# Side-chain chemistry at a minibinder interface with rubrerythrin

This site on rubrerythrin from Methanomassiliicoccales poses a mixed chemical problem. Its helices expose aromatic and aliphatic side chains among numerous carboxylates, so a binder must cover nonpolar surface without depriving nearby charges of water or hydrogen-bonding partners.

Target sequence: MVTYRNGDELMMVLRRALEIELSFEHESQWEAYYEKEKLRALLMELIVDSAQHAEMVQSLMAMVKVSPGKTFSPVRGREFNFKNKNELEMMMDLGRTEILMRDLYTDVRDSFSSSPAGLLLDDADAHRFLTTINSLIAAEQHHSELVAKHVGKVERVR

The 74-residue minibinder meets the site with its second helix, its third helix and the loop between them.

Starting sequence: MKEKVEKVKEIAKPYEEESYLLREFVKVLELMAKKGVSKPSKGPVKFLRGKEGKKYPNISIREAIKRIEEVLEE

The predicted pose of the binder on its target:
């Protein structure tokens, strides 16, 4: 279990989460969407939801108390490596990413719940922080189940 | 974001029959707006611009995509 001791550490993990969420909107995901007909419904849901999740993560970042004078470069999404991968391989990569994100948000929630003091600019935001992180955890759990369902479907049709 | 999506739909409408990518991009934008997304993603627009500009020398579609990008950046 990972524990974040201060707002700077919390900000760094939220920035990593934002990078991953923005990566679902990366142009490589659109290339996969166009080329892989069987994945379109799945990818549409992931792309749309990740855009919403990115805004939710940014709202969490805005609540975090960072060290005075500390600045952060803009967060950018990265390309998923789907080159030369079939649909099953792509779905397994997406599924691992969704599990990673669920676990990342779970670690944030658990760390925040166990030691919330000093992490937020305004303690009144604690309820909204937890509500938002729980929504993200639930969303990533749903996405992991959705991807797993598609993986089982493709394997059976073979 | 709803207002932006309506402008994008208007710009895209003449080209949706000939560009599957543009049609699907508009669909994604509509769903994002429905879910309350306040800022549109730029990655899909960048991909769309690259694909249409390289695949077909259709100047009108490229201009429409540029106008769409401008609307989304407001």
């Amino acid at each position: 279990m990972v524990t974040y001791r201060n707002g700077d550490e919390l900000m760094m993990v939220l920035r990593r989460a934002l990078e991953i969420e923005l990566s679902f909107e990366h142009e490589s995901q659109w290339e996969a969407y166009y080329e892989k007909e069987k994945l379109r419904a799945l990818l549409m849901e992931l792309i749309v939801d990740s855009a919403q999740h990115a805004e939710m993560v940014q709202s969490l970042m805005a609540m975090v108390k960072v060290s005075p004078g500390k600045t952060f470069s803009p967060v950018r999404g990265r390309e998923f490596n789907f080159k030369n991968k079939n649909e099953l391989e792509m779905m397994m990569d997406l599924g691992r990413t969704e599990i990673l994100m669920r676990d990342l948000y779970t670690d944030v929630r658990d760390s925040f719940s166990s030691s919330p003091a000093g992490l937020l600019l305004d303690d009144a935001d604690a309820h909204r922080f937890l509500t938002t992180i729980n929504s993200l955890i639930a969303a990533e759990q749903h996405h992991s189940e959705l991807v797993a369902k598609h993986v089982g479907k493709v394997e059976r049709v073979r | 974001m709803k207002e932006k999506v309506e402008k994008v739909k208007e710009i895209a409408k003449p080209y949706e029959e000939e560009s599957y990518l543009l049609r699907e991009f508009v669909k994604v934008l509509e769903l994002m707006a429905k879910k309350g997304v306040s800022k549109p993603s730029k990655g899909p627009v960048k991909f769309l611009r690259g694909k249409e500009g390289k695949k077909y020398p259709n100047i009108s579609i490229r201009e429409a995509i540029k106008r769409i990008e401008e609307v989304l950046e407001e």

All structures and effects described here come from computation, and none from experiment. In each round, a script makes substitutions in the baseline, the best design so far, and only an improved variant replaces it. Residues belong to the binder unless identified as the target's.

## The aliphatic patch and its borders

Round 1 introduces M32D+V37P. M32, in the second helix, rests against target V48 and A51, while V37, in the loop, touches target A51 and Q52. Predicted binding is greatly reduced, and no reliable complex emerges. A carboxylate on nonpolar surface and a proline constraining the loop are both plausible causes.

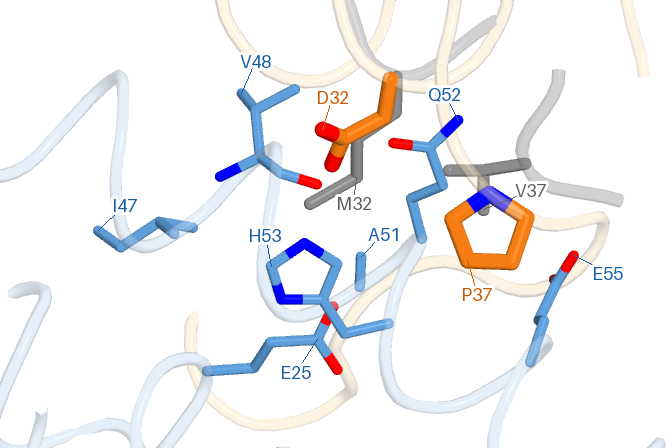
M32D+V37P overlaid on the earlier pose near target V48, A51 and Q52, with old side chains gray, new ones orange and target residues blue. Each close-up shows one of several predicted models, with close polar atoms joined by dashes; only those that persist from model to model count as bonds in the text.

In round 2, Y20K replaces a tyrosine that lies against target R40 and hydrogen-bonds to it. The substitution is predicted to be neutral. K20 makes no lasting target contact, while S41 gains a backbone hydrogen bond to target E25, so the tyrosine's interactions appear dispensable or offset.

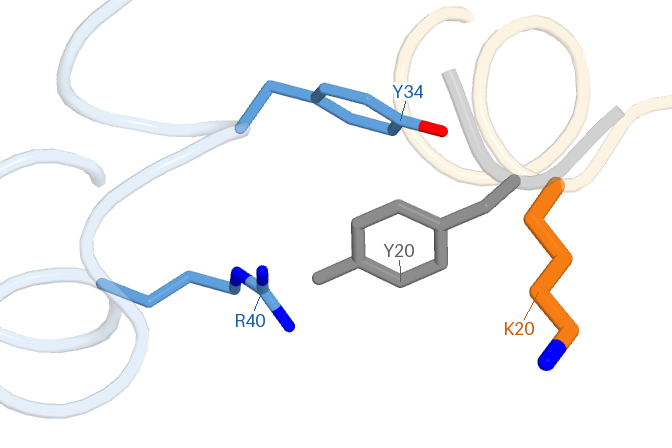
Y20K beside target Y34 and R40.

Round 3 tests L31K, where leucine covers target M44 and V48. Predicted binding is essentially unchanged. Lysine retains both contacts, probably because its methylene groups can stand in for leucine while its charge reaches water.

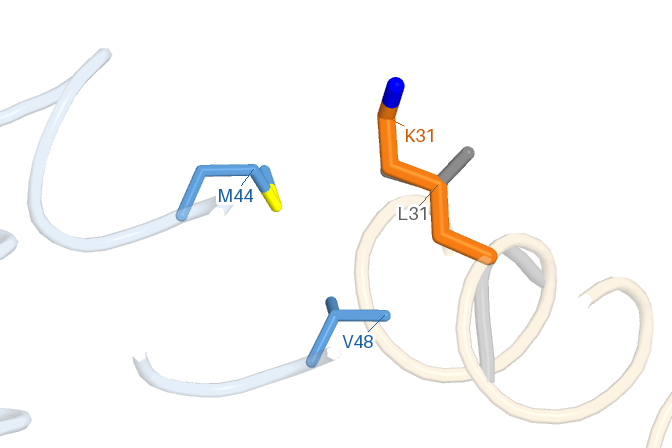
L31K with target M44 and V48.

## The flanks and centre of the site

Round 4 combines L21Y+P57S. L21 touches target Y34, whereas P57 lies in a loop without persistent target contact. Predicted affinity is higher, and both substitutions enter the baseline. Y21 stays against target Y34 and adds a backbone hydrogen bond to it. E24 also reaches that ring, and M32 and S41 gain contacts with target E25. Aromatic pairing may explain the gain, although neither substitution is tested alone.

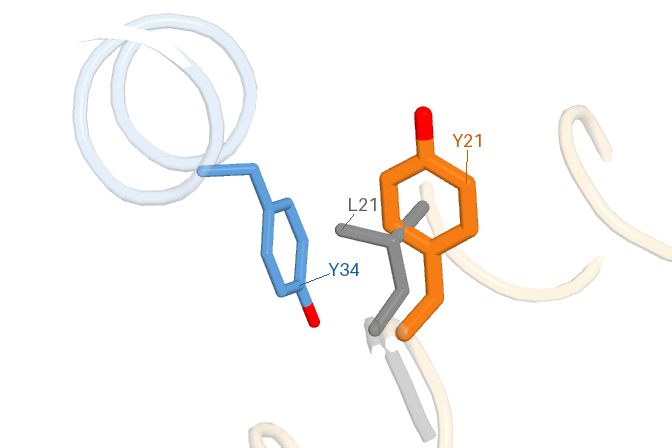
L21Y next to target Y34.

Round 5 makes S38Y+K46V. Loop residue S38 hydrogen-bonds to target E55 through both backbone and side chain, and K46, in the third helix, leans on target E27. The pair is predicted to be harmless. Y38 keeps only the backbone bond and V46 scarcely reaches its partner, suggesting that neither original side chain is essential.

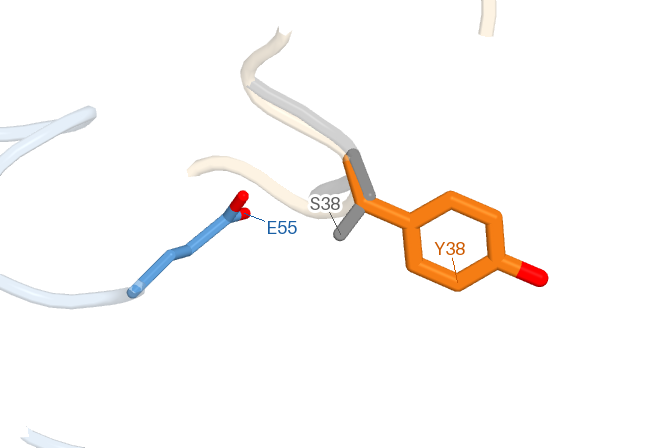
S38Y near target E55.

Round 6 applies K35Q+V37Q. K35 touches target V48, forms a salt bridge with target D49 and makes a backbone hydrogen bond to target Q52, while V37 covers target A51 and Q52. Predicted affinity is far lower, with no dependable binding geometry. The cause could be the lost positive charge, the added polarity at position 37, or both.

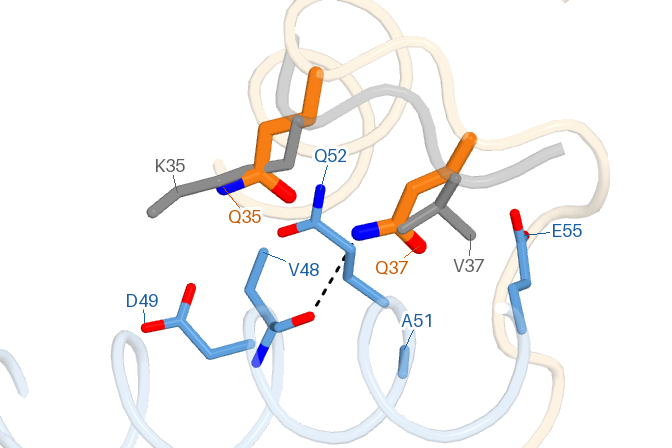
K35Q+V37Q among target V48, D49, A51 and Q52.

In round 7, V28W enlarges a second-helix valine that contacts target W30 and Y33. The change is predicted to diminish binding. W28 meets target W30 and M44, and M32 loses touch with target E25, perhaps because the bulky indole disturbs neighbouring packing in this background.

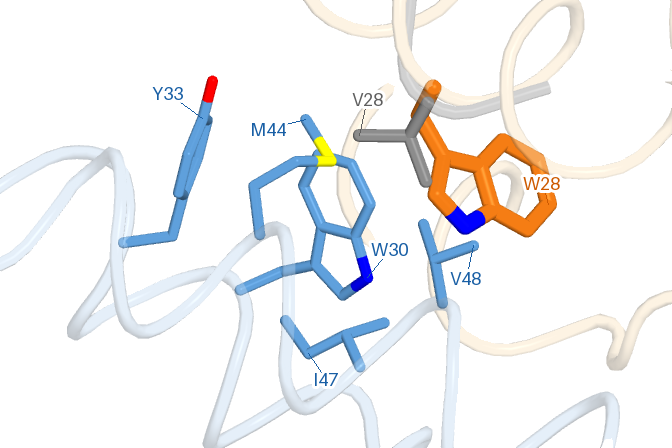
V28W with target W30, Y33 and M44.

Round 8, K35E, reverses the charge of the lysine paired with target D49. Predicted binding is reduced. E35 preserves the contact with target V48 and the backbone bond to target Q52, but the salt bridge disappears and M32 parts from target E25 and A51. Repulsion between carboxylates is a likely explanation.

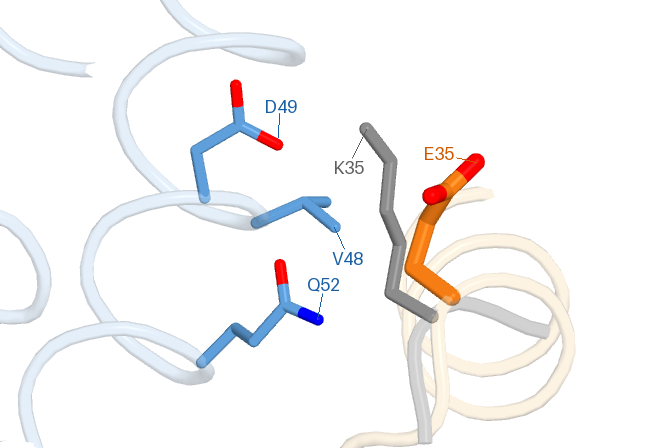
K35E beside target V48, D49 and Q52.

## The aromatic face

Round 9 introduces F25A+L31I, where F25 lies against target W30 and L31 against target M44 and V48. The combination is predicted to be deleterious. I31 keeps the leucine's partners, but A25 merely grazes target Y34. Contacts with that tyrosine rearrange, as Y20 loses its packing, Y21 loses its backbone bond and P44 gains one. Removing the phenyl ring is the likelier cause, though it is not isolated.

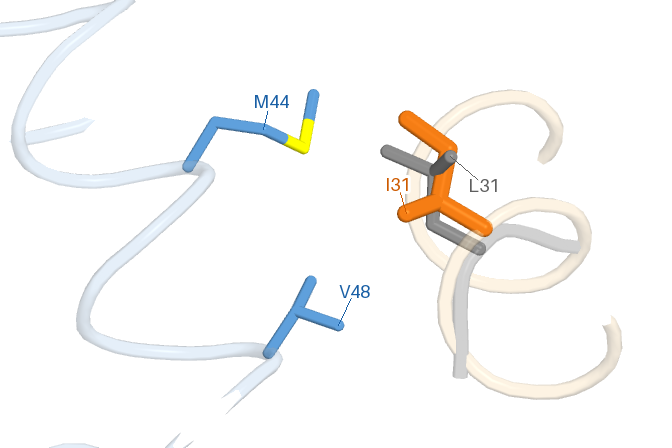
L31I near target M44 and V48.

In round 10, F47Y adds a hydroxyl to a third-helix ring spanning target E27, W30, E31 and Y34. Predicted affinity is about the same. Y47 retains all but target W30, and K51 gains a salt bridge with target E35. These partly polar surroundings seem to accommodate either ring.

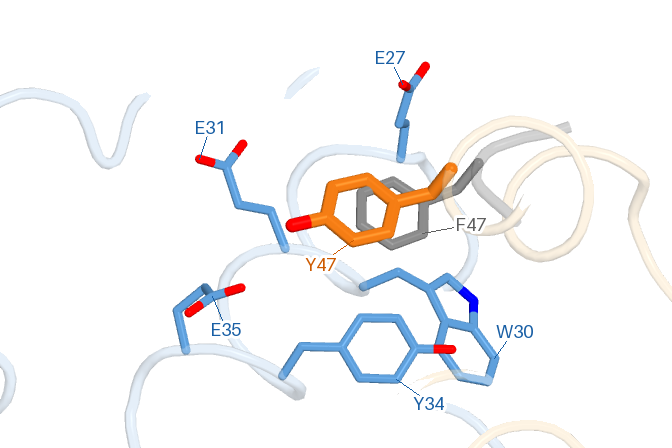
F47Y among target E27, W30, E31 and Y34.

Round 11 pairs Y20F+K46R. Y20 touches target Y34 and hydrogen-bonds to target R40, and K46 contacts target E27. The result is predicted to be neutral. F20 rests against both of the tyrosine's partners, while R46 only brushes target E27. The hydroxyl at position 20 again appears optional.

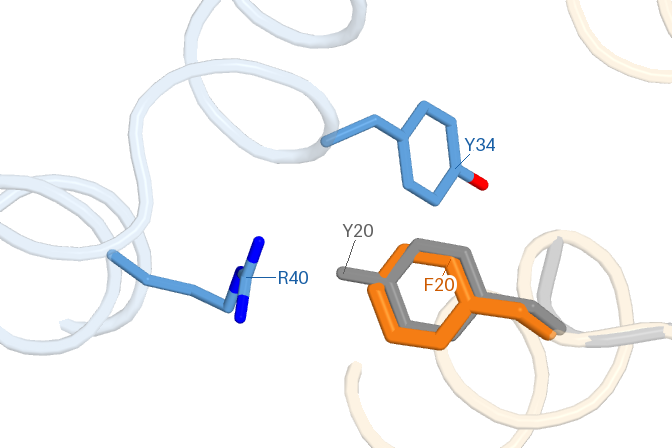
Y20F with target Y34 and R40.

Round 12 tests M32H+F47Y. M32 sits among target E25, I47, V48 and A51, and F47 still spans target E27, W30, E31 and Y34. The pair is predicted to be severely harmful, and no credible complex is obtained. Because F47Y alone is tolerated, M32H is implicated. Like aspartate, histidine is presumably too polar and too differently shaped to replace a flexible methionine here.

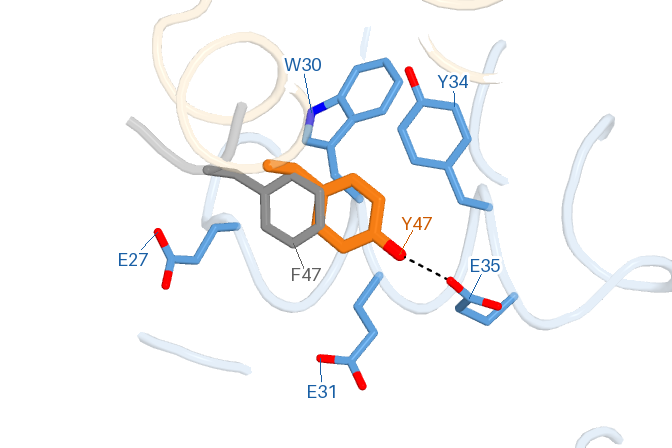
F47Y shown with target E27, W30, E31 and Y34.

## The loop and the start of the third helix

In round 13, P40F replaces a loop proline that only skims target E25. Predicted binding is effectively unchanged. F40 finds no stable partner, and M32 and S41 each lose a contact with target E25. The ring probably lies outside the useful interface.

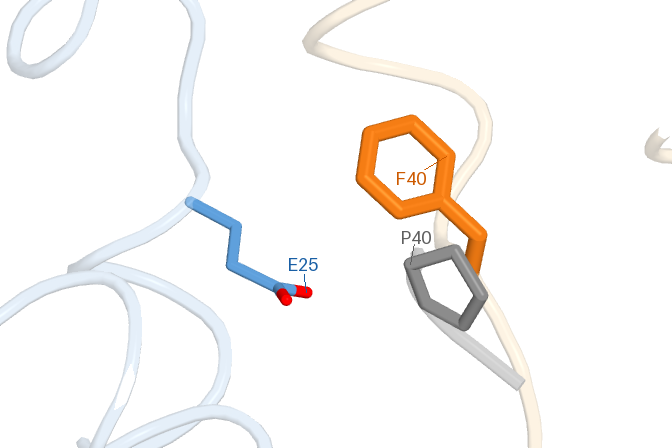
P40F near target E25.

Round 14 makes V37E+K39Y, where V37 covers target A51 and Q52 and the K39 backbone hydrogen-bonds to target E55. Predicted affinity is much lower, and the binder cannot be placed reliably. Glutamate may suit neither the alanine nor the nearby acids. Proline, glutamine and glutamate at position 37 all accompany large losses, though always alongside another substitution.

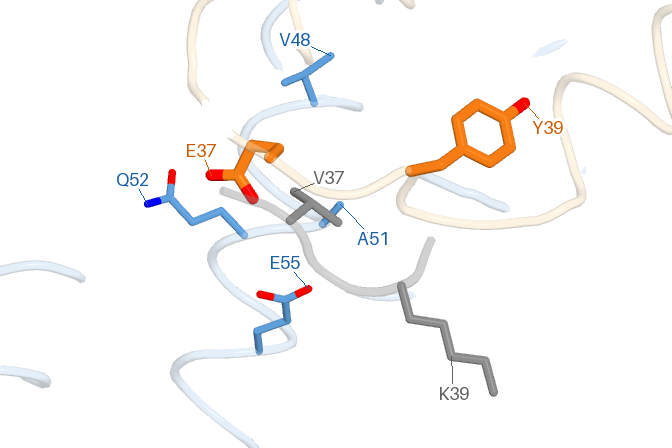
V37E+K39Y beside target A51, Q52 and E55.

Round 15 introduces P44H at a third-helix proline touching target E25 and W30. This is predicted to boost binding, and the variant becomes the baseline. H44 remains against target W30 and hydrogen-bonds to target Y34, while S41 rearranges its bonding to target E25. The imidazole plausibly helps by offering a flat surface and a polar nitrogen together.

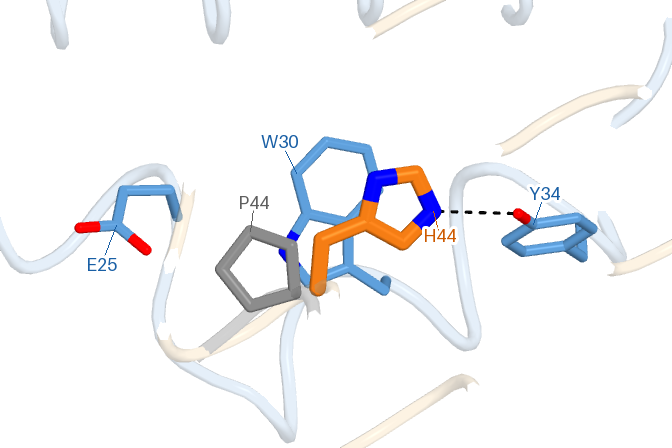
P44H with target E25, W30 and Y34.

In round 16, K42E reverses a charge in marginal contact with target E25. The substitution is predicted to be harmless. E42 is equally peripheral, so its charge is probably screened by water.

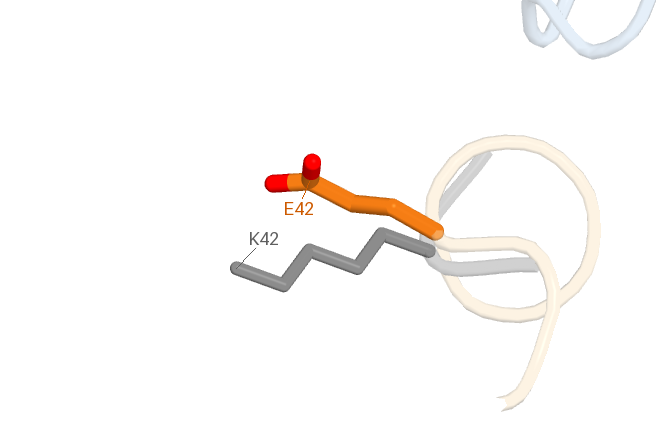
K42E, with no target residue near enough to draw.

## The second helix and its neighbours

Round 17 combines E24L+K46Y. E24 hydrogen-bonds to target Y33 and touches target Y34, while K46 rests on target E27. Predicted binding is sharply reduced. L24 contacts target Y33, Y34 and R40, with a backbone bond to the first, and Y46 has no consistent partner. Losing the carboxylate's hydrogen bond may outweigh the added packing, since position 46 tolerates valine and arginine, but the tyrosine cannot be excluded.

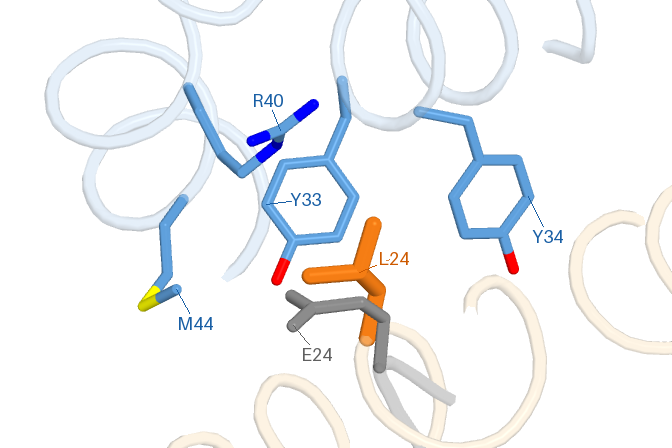
E24L among target Y33, Y34 and R40.

Round 18 applies V28W+G43V. V28 now touches target W30 and M44, and G43, in the third helix, makes a backbone hydrogen bond to target E25. The pair is predicted to be beneficial and is carried forward. W28 keeps the valine's partners, V43 meets target E27, and M32 regains target A51, although S41 loses its hydrogen bonds to target E25. Given round 7, either V43 outweighs a cost of tryptophan, or the indole fits better with V43 or H44 present. The contacts do not distinguish these possibilities.

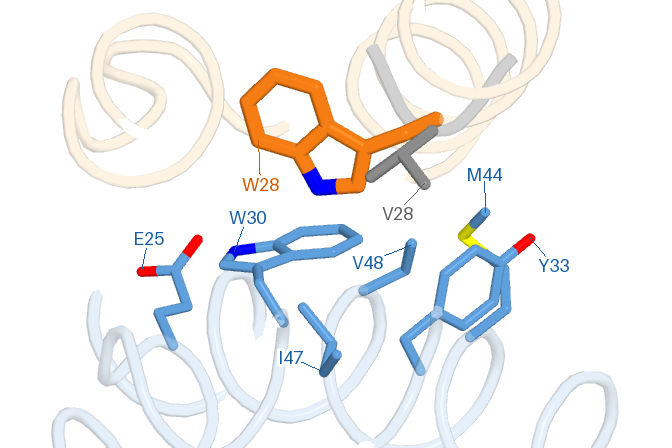
V28W surrounded by target W30, Y33, M44 and I47.

Round 19 tests Y21W+S41L, where Y21 lies against target Y34 and S41 hardly reaches target E25. The combination is predicted to be strongly deleterious. The binder shifts, placing W21 on target R40 and L41 on target A51, and E24 leaves target Y33 for a salt bridge with target R40. Either larger side chain could drive this displacement.

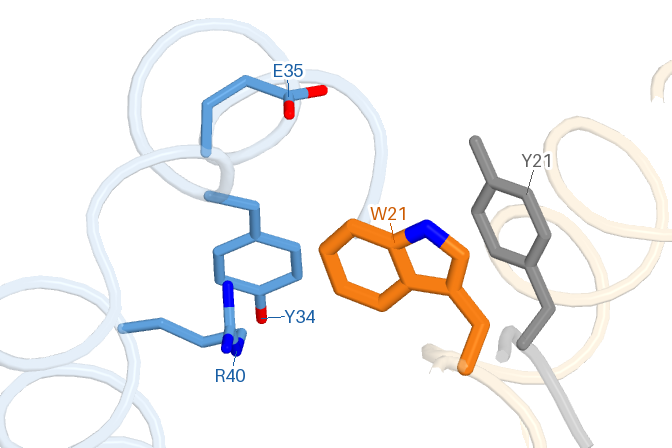
Y21W near target Y34, E35 and R40.

## The interface as a whole

The best design is that of round 18, carrying L21Y+V28W+G43V+P44H+P57S. Its predicted affinity is far higher than that of the starting design, and its interface is modelled with confidence.

Final sequence: MKEKVEKVKEIAKPYEEESYYLREFVKWLELMAKKGVSKPSKVHVKFLRGKEGKKYSNISIREAIKRIEEVLEE

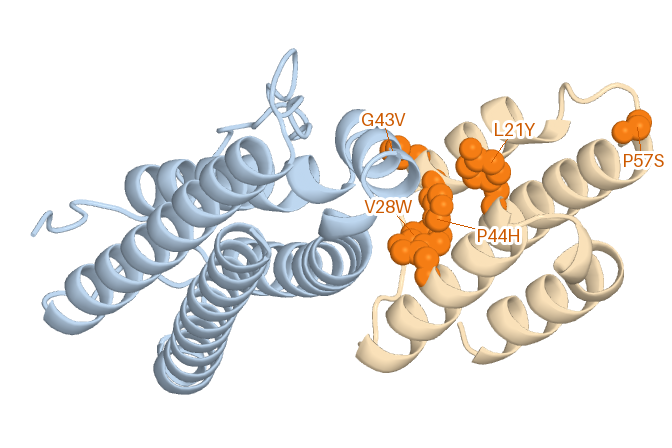
The final complex, with the target pale blue, the binder pale orange and side chains that differ from the start as orange spheres.

The predictions favor nonpolar M32 and V37 over target V48, A51 and Q52, with a positive charge at position 35 facing target D49. On the aromatic face, they favor Y21 against target Y34, a glutamate at position 24 bonding to target Y33, and H44 linking target W30 and Y34. W28 is favored only in the design that also has V43 and H44, and F25 is best retained, although it makes no steady contact in the final model. Position 47 accepts phenylalanine or tyrosine, the loop holds target E55 largely through its backbone, and positions 20, 31, 38, 40, 42 and 46 allow some variation.

The predictions disfavor polar residues at position 32 and an acid at position 35. On the less certain evidence of paired substitutions, they also argue against proline or polar residues at position 37, leucine at position 24, and enlarging positions 21 and 41 together.